The starting design was a helical minibinder of 79 residues, modelled with its second and third helices against the strands and loops of a PEGA domain-containing protein from a Gemmatimonadota bacterium.

Target sequence, possibly a single domain: MLGGPSRVASRAGGARSDSASGPSRPAIRSGAPAPRRAGPPAGRLRLLTTPPDAEIVIDSRRVGVGSAFDLGIVPGPRHLEVRARGYETFDTTVVIEPGSTLSLGRVTLRSRGSR

Starting binder: MLSRKLKEIVEDFFDEAIRRNPNPERFRAMKEFVLEAFEYHSSNEEFLEWIKEFKKRLPDEKLKRLIDELYNRLKAAAA

A model of the two together, with the target as the first chain:
Amino acid sequence: MLGGPSRVASRAGGARSDSASGPSRPAIRSGAPAPRRAGPPAGRLRLLTTPPDAEIVIDSRRVGVGSAFDLGIVPGPRHLEVRARGYETFDTTVVIEPGSTLSLGRVTLRSRGSR
Amino acid sequence: MLSRKLKEIVEDFFDEAIRRNPNPERFRAMKEFVLEAFEYHSSNEEFLEWIKEFKKRLPDEKLKRLIDELYNRLKAAAA
Repeated sequence: MLGGPSRVASRAGGARSDSASGPSRPAIRSGAPAPRRAGPPAGRLRLLTTPPDAEIVIDSRRVGVGSAFDLGIVPGPRHLEVRARGYETFDTTVVIEPGSTLSLGRVTLRSRGSR
Repeated sequence: MLSRKLKEIVEDFFDEAIRRNPNPERFRAMKEFVLEAFEYHSSNEEFLEWIKEFKKRLPDEKLKRLIDELYNRLKAAAA
């Protein structure tokens, strides 16, 4: 077949016309990351934990320990976990609205054990 | 007590920030937030570490500078 070098295989018309002289759809290449989704403004999250060393996790990403104050979050439904050793994990879905601050106040974990 | 002194420093510091800034609502919220965190720590060292972590996650440089000043005052009083 054309087992030739793939480098030249793209001569089929469009190869050199990466410069398809039209205004490129600079699709990603003209700048930083793909801007296909110009995002809405971030929402913000505010909460404090009890115990004060609890880990705060949003969408599987640790975002703080003991607190989050005006933390920027992509809008939409987000999975929030708060966890600490010896305590039951708090987990819920929160809805982050663009340009707004969601204040959860104090998230108090329940101690594990026999009660 | 030393812990009581730190609490007073936090209160006075934020009261000043609230008075000086055109948008005091955020600073009022931050005061309550920091004071509540203070109540949960069992030592000055733990609270000072919490303040350092809190600073790291603040959204802008003005707030970071403000909290850095607070931290320095608390550290000096706790020494």

Nothing was measured in a lab; every structure and effect here was computed.

On the binder's second helix, Phe33 lay across target Arg46, Leu47, Leu48 and Phe69, while binder Met30, Phe54 and Leu58 also gathered around that Phe69 ring. Salt bridges joined binder Arg26 to target Asp70 and binder Glu36 to target Arg106. This design was the first baseline, the best so far, from which each mutant was made and against which it was judged.

The first mutant changed Tyr40 to Ile and His41 to Tyr, where the binder's second helix ran into a loop. Both old residues touched target Pro52, and Tyr40 also hydrogen-bonded to target Arg106. Predicted binding was weaker, and the binder could not be placed reliably. Losing the hydrogen bond may have mattered, but the pair did not separate the two effects.

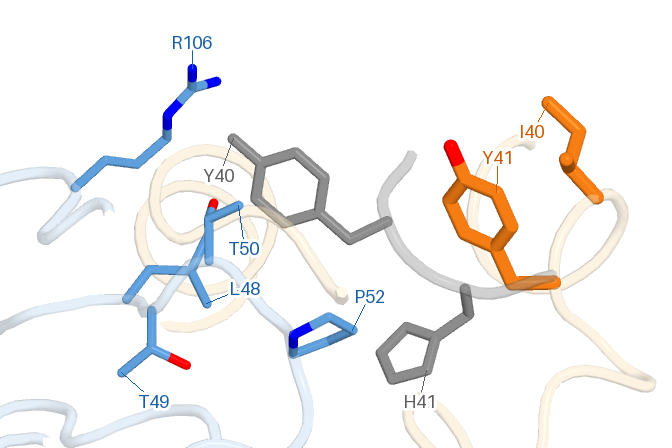
Tyr40 to Ile and His41 to Tyr, overlaid on the earlier pose near target Leu48, Pro52 and Arg106, with old side chains gray, new ones orange and target residues blue. These views use one predicted model apiece and draw its polar contacts as dashes; the text counts only contacts that most of the models share.

Next, His41 to Tyr was made alone, replacing the loop's contact with target Pro52. It was predicted to destabilize the complex greatly, leaving the pose uncertain. The larger ring may have been hard to accommodate in the interface as it then stood.

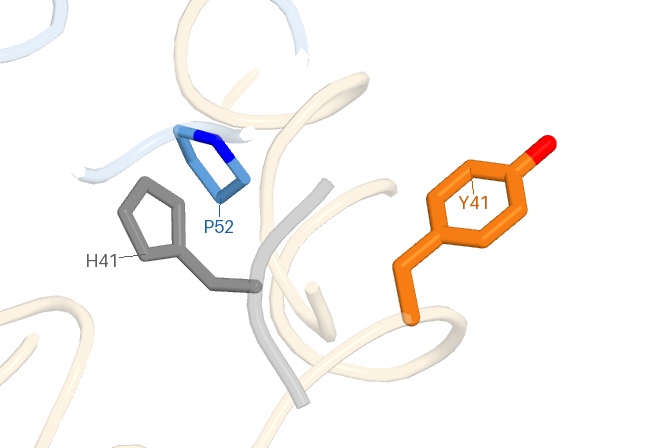
His41 to Tyr beside target Pro52, overlaid on the earlier pose.

Phe33 to Leu and Tyr40 to Glu altered the second helix where it met the target's Arg46 to Leu48 strand and Phe69, and farther along, its Pro52 and Arg106. Predicted binding was far weaker, with no dependable placement. Removing both aromatic rings plausibly sacrificed buried surface.

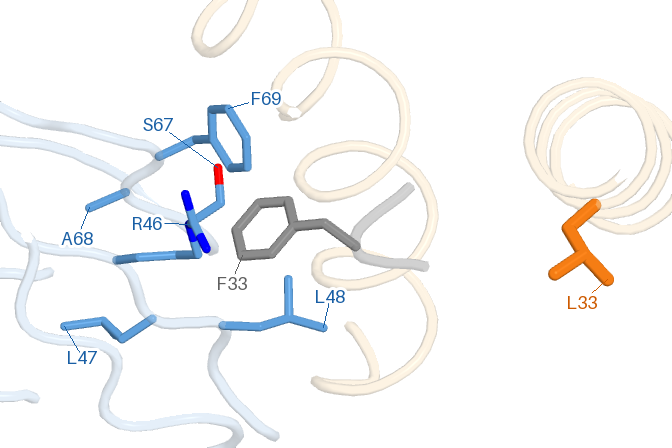
Phe33 to Leu, overlaid on the earlier pose near target Arg46, Leu48 and Phe69.

Another mutant revisited those contacts with Phe33 to Trp and Tyr40 to Ser, adding Trp50 to Leu in the third helix. Trp50 had only grazed target Leu48 and the stretch from Val65 to Ser67. The combination was predicted to destabilize the complex severely, and its geometry was unresolved. Crowding at position 33 or lost bulk at the other sites could have been responsible.

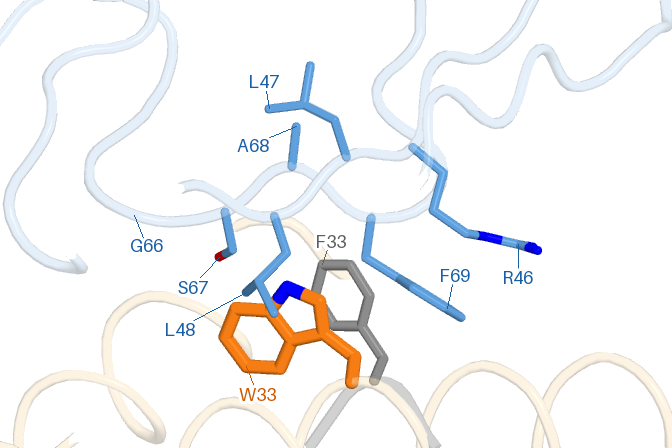
Phe33 to Trp, overlaid on the earlier pose near target Leu48, Ser67 and Phe69.

Phe14 to Met, in the first helix, came with Glu49 to Leu, in the third. Neither old residue had a consistent target contact. Predicted binding fell sharply, and no trustworthy pose emerged. The contacts did not explain this, although Phe14 may have supported the binder's own fold.

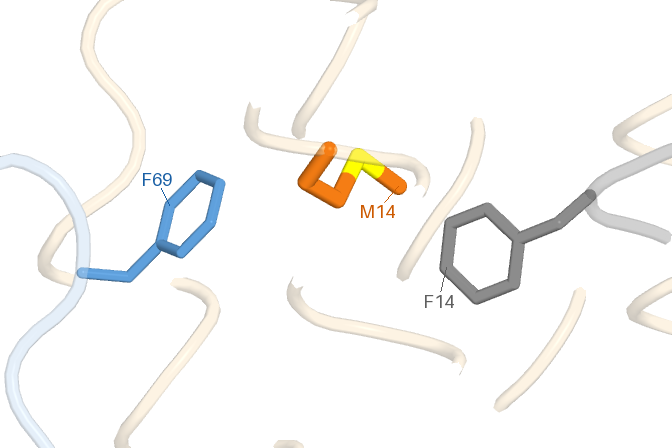
Phe14 to Met, overlaid on the earlier pose with target Phe69.

His41 to Tyr, at the contact with target Pro52, was then paired with Glu53 to Asn, at a third-helix site with no lasting target contact. Predicted binding was much weaker and the placement unclear. Since Tyr41 alone had done similar harm, this said little about Asn53.

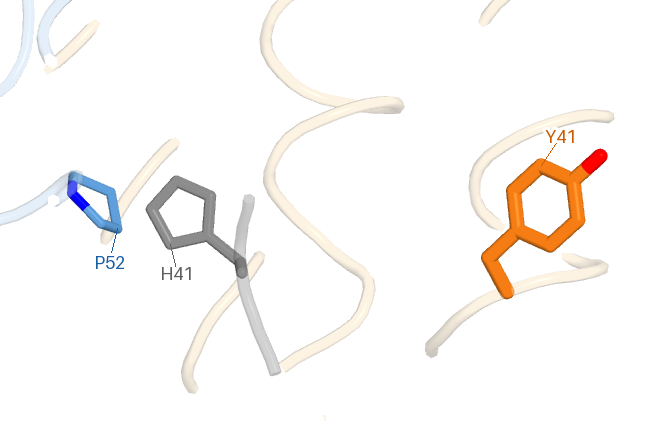
His41 to Tyr, superimposed on the earlier pose at target Pro52.

Arg26 to Tyr, Phe54 to Tyr and Leu58 to Ile came together. Arg26 had paired with target Asp70 while lying near the like-charged target Arg44, and the other two had touched target Phe69. The set was predicted to destabilize the complex greatly, with no reliable pose. A lost salt bridge or disturbed packing around Phe69 could each account for that.

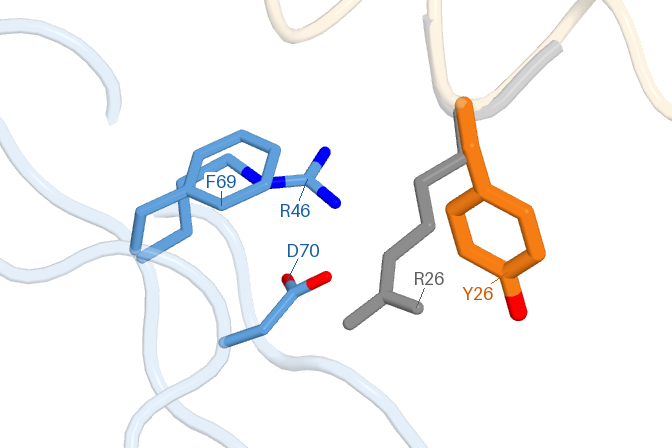
Arg26 to Tyr, overlaid on the earlier pose near target Arg46, Phe69 and Asp70.

In the second helix, Ala29 to Tyr accompanied Glu36 to Trp. Ala29 had brushed target Arg46 and Phe69, while Glu36 had rested on target Leu48 and formed the salt bridge to target Arg106. Far weaker predicted binding followed, and the binder's position was uncertain. Giving up the charge pair for a bulky ring was one possible cause.

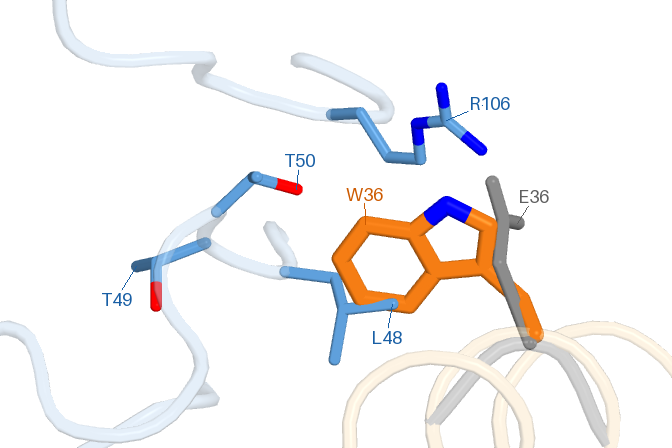
Glu36 to Trp, overlaid on the earlier pose near target Leu48 and Arg106.

The next mutant combined Tyr40 to Ile and His41 to Tyr, at the contacts with target Pro52 and Arg106, with Arg57 to Asn in the third helix. Arg57 had touched target Gly64 and hydrogen-bonded to the backbone of target Val63. Predicted binding was stronger, and this became the baseline.

Asn57 hydrogen-bonded to the backbone of target Val65 and Ser67. Ile40 leaned on target Arg106, Tyr41 touched target Pro52 and bonded to the backbone of target Thr49, and binder Phe33 reached target Ala68. Because the other two changes had weakened predicted binding without it, Asn57 made the difference in this combination. Its short amide, able to donate and accept hydrogen bonds, probably suited the exposed backbone better than a long, flexible arginine.

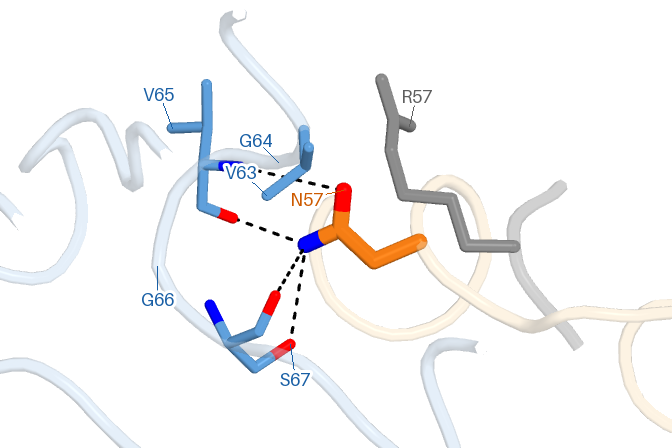
Arg57 to Asn beside target Val63 through Ser67.

On that baseline, Glu49 to Leu and Glu53 to Asn were made in the third helix. Glu49 had no regular partner, and Glu53 only skimmed target Val65. The pair was predicted to stabilize the complex greatly and was carried forward.

Leu49 settled against target Pro52 and Asp53, while Asn53 touched target Val65 and hydrogen-bonded to the Pro52 backbone. Binder Glu46 also met Pro52, and Ile40 reached target Leu48. Binder Phe33 traded target Ala68 for Ser67, and binder Leu58 left target Phe69. Replacing acids near target Asp53 with a nonpolar group and a neutral amide likely eased repulsion and allowed a closer fit. Both changes had appeared in losing mutants, a reminder that a combination's result need not apply to each member.

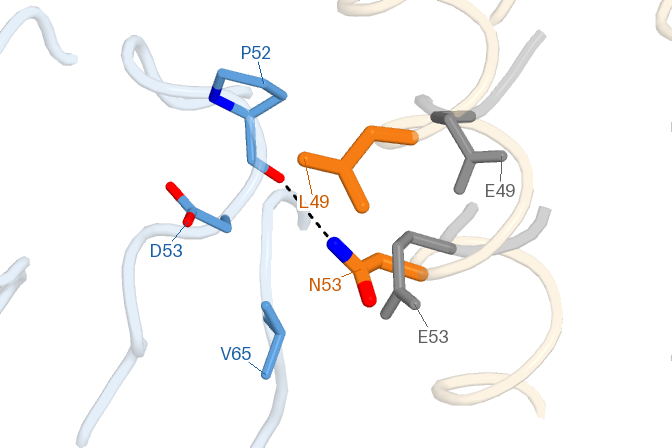
Glu53 to Asn and Glu49 to Leu with target Pro52, Asp53 and Val65.

Phe33 to His, Leu49 to Met and Asn53 to Asp followed. Phe33 had spanned the target's Leu48 and Phe69 patch, and the other two had held its Pro52 loop. Predicted binding was far weaker, without a credible pose. A more polar ring on a nonpolar patch, or an acid restored near target Asp53, may have contributed.

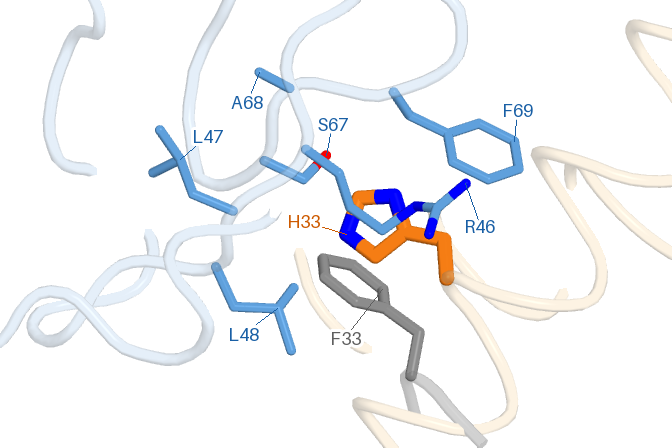
Phe33 to His near target Arg46, Leu48 and Phe69.

Ala29 to Ser, Phe33 to Tyr and Phe54 to Asn each replaced a residue touching target Phe69. Together they were predicted to destabilize the complex severely, and the binder had no settled placement. All added polar groups, which probably made a poorer pocket for the target's ring.

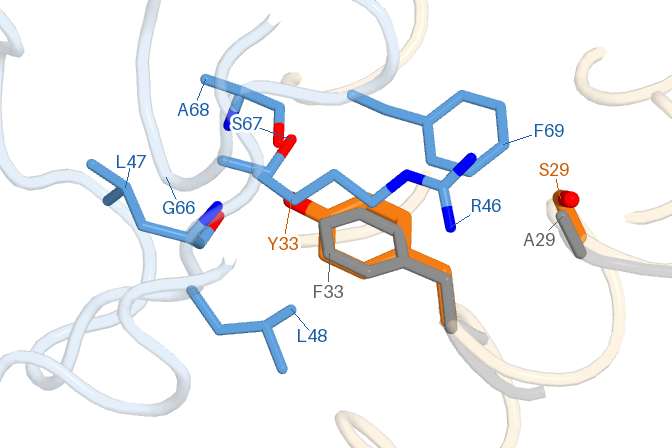
Phe33 to Tyr and Ala29 to Ser, overlaid on the earlier pose near target Arg46, Leu48 and Phe69.

Trp50 to Asn was tested alone. By now this third-helix tryptophan lay against target Leu48, Pro52, Gly66 and Ser67 and hydrogen-bonded to the Gly66 backbone. Predicted binding became much weaker. Asn50 scarcely reached those residues, and binder Asn57 lost a hydrogen bond to target Ser67, although binder Ala37 gained contact with target Leu48. The broad indole apparently filled a space that a small amide could not.

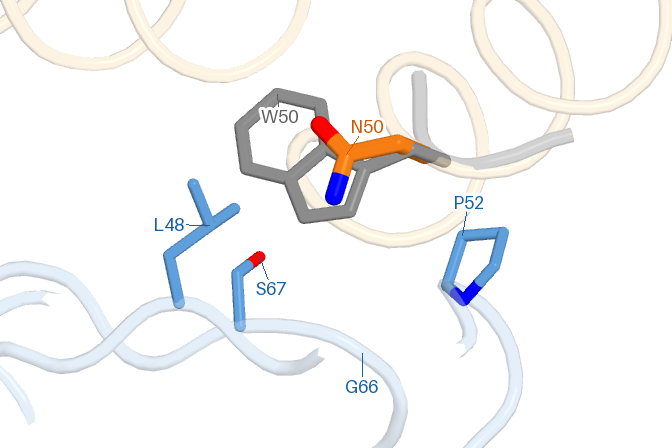
Trp50 to Asn among target Leu48, Pro52, Gly66 and Ser67.

Leu49 to Asn changed the neighboring residue, which had rested on target Pro52 and Asp53. This was predicted to destabilize the complex greatly. Asn49 kept no steady contact, binder Glu46 and Trp50 both lost Pro52, and Trp50 lost its bond to target Gly66, while binder Leu58 regained target Phe69. Leucine's nonpolar surface seemed to help seat this part of the helix against the loop.

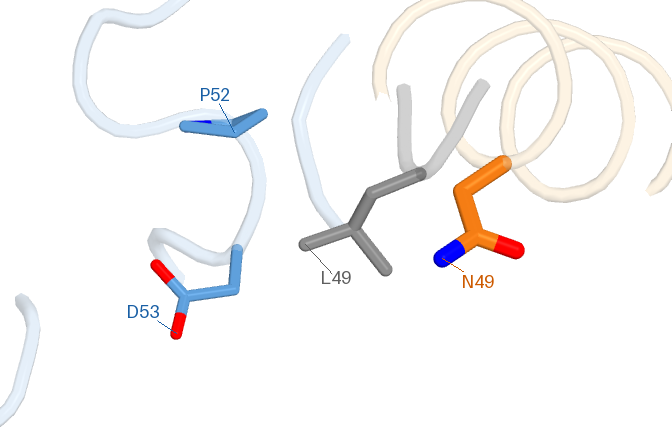
Leu49 to Asn beside target Pro52 and Asp53.

In the binder's fourth helix, Leu63 to Glu replaced a residue with no sustained target contact. Predicted binding was stronger, and the change joined the baseline. Glu63 did not engage the target consistently either, so the contacts left the gain unexplained.

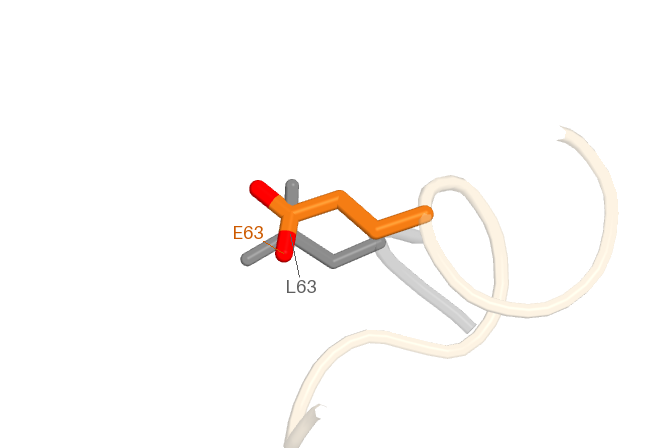
Leu63 to Glu, with no target residue close enough to draw.

Leu66 to Val altered another fourth-helix residue off the interface. Predicted binding was essentially unchanged, so the baseline stayed. Valine also made no regular target contact, and the smaller nonpolar side chain was presumably tolerated by the fold.

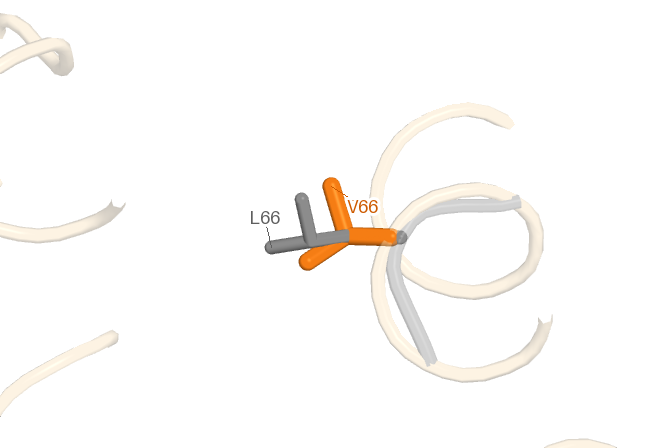
Leu66 to Val, with the old binder overlaid on the new pose and no target residue near enough to show.

Ala29 to Ser was made by itself, where the second helix touched target Phe69. It left predicted stability about the same and was not kept. Serine preserved the contact, suggesting that the earlier loss with Ser29 owed more to Tyr33, Asn54 or both.

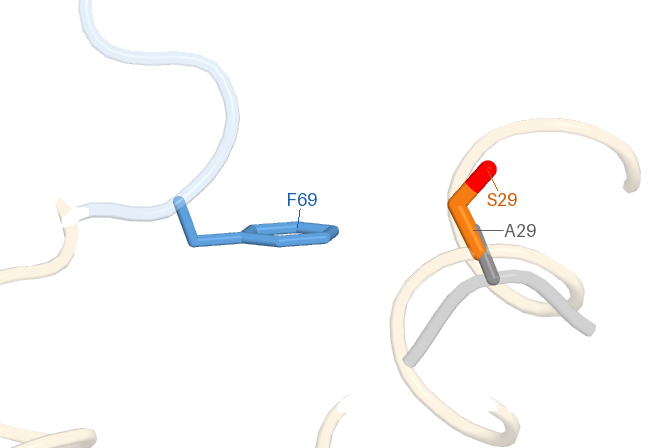
Ala29 to Ser beside target Phe69.

Ala29 to Phe put a large ring at that same contact with target Phe69. Predicted binding hardly moved, and the baseline kept alanine. Phe29 still touched Phe69, so this position probably sat at a rim with room to spare.

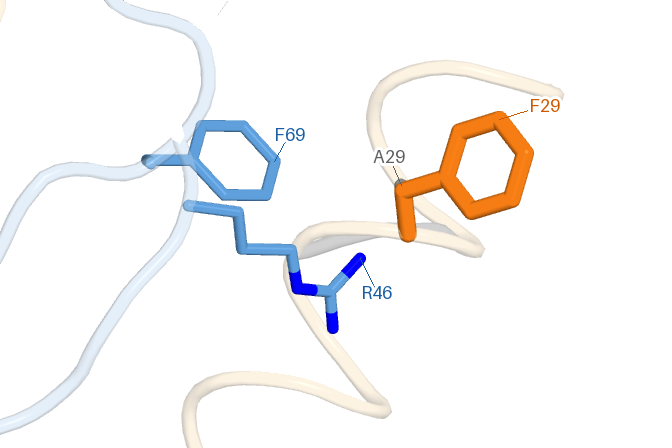
Ala29 to Phe near target Arg46 and Phe69.

The best design overall carried Tyr40 to Ile, His41 to Tyr, Glu49 to Leu, Glu53 to Asn, Arg57 to Asn and Leu63 to Glu. Its predicted binding was far stronger than the starting design's, and its interface was modelled with confidence.

Final binder: MLSRKLKEIVEDFFDEAIRRNPNPERFRAMKEFVLEAFEIYSSNEEFLLWIKNFKKNLPDEKEKRLIDELYNRLKAAAA

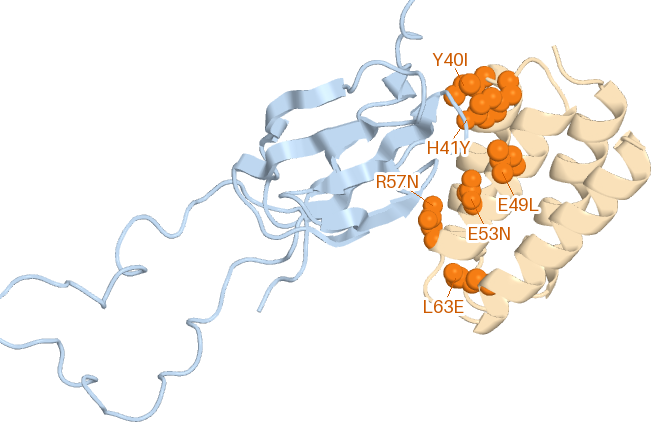
The whole final complex, with the target pale blue, the binder pale orange and side chains that differ from the start as orange spheres.

The predictions favored a binder that covered the target's Leu48, Pro52 and Phe69 with nonpolar side chains. Single changes gave the clearest support to a large aromatic at binder position 50 and leucine at 49. Binder Phe33, Met30 and Phe54 surrounded target Phe69, and every mutant replacing Phe33 or Phe54 fared much worse, though always alongside other changes. Along the target's exposed backbone, the predictions favored short, neutral amides: Asn57 and, less cleanly isolated, Asn53. Ile40 and Tyr41 were accommodated only in the company of Asn57, and binder Arg26 retained its salt bridge to target Asp70.

The predictions argued against small polar residues at binder positions 49 and 50 and, more tentatively, against acids facing the target's Pro52 and Asp53 loop or added polarity at binder positions 33 and 54. Position 29 tolerated small and large side chains, position 66 accepted valine, and glutamate was favored at 63 for reasons the interface did not reveal.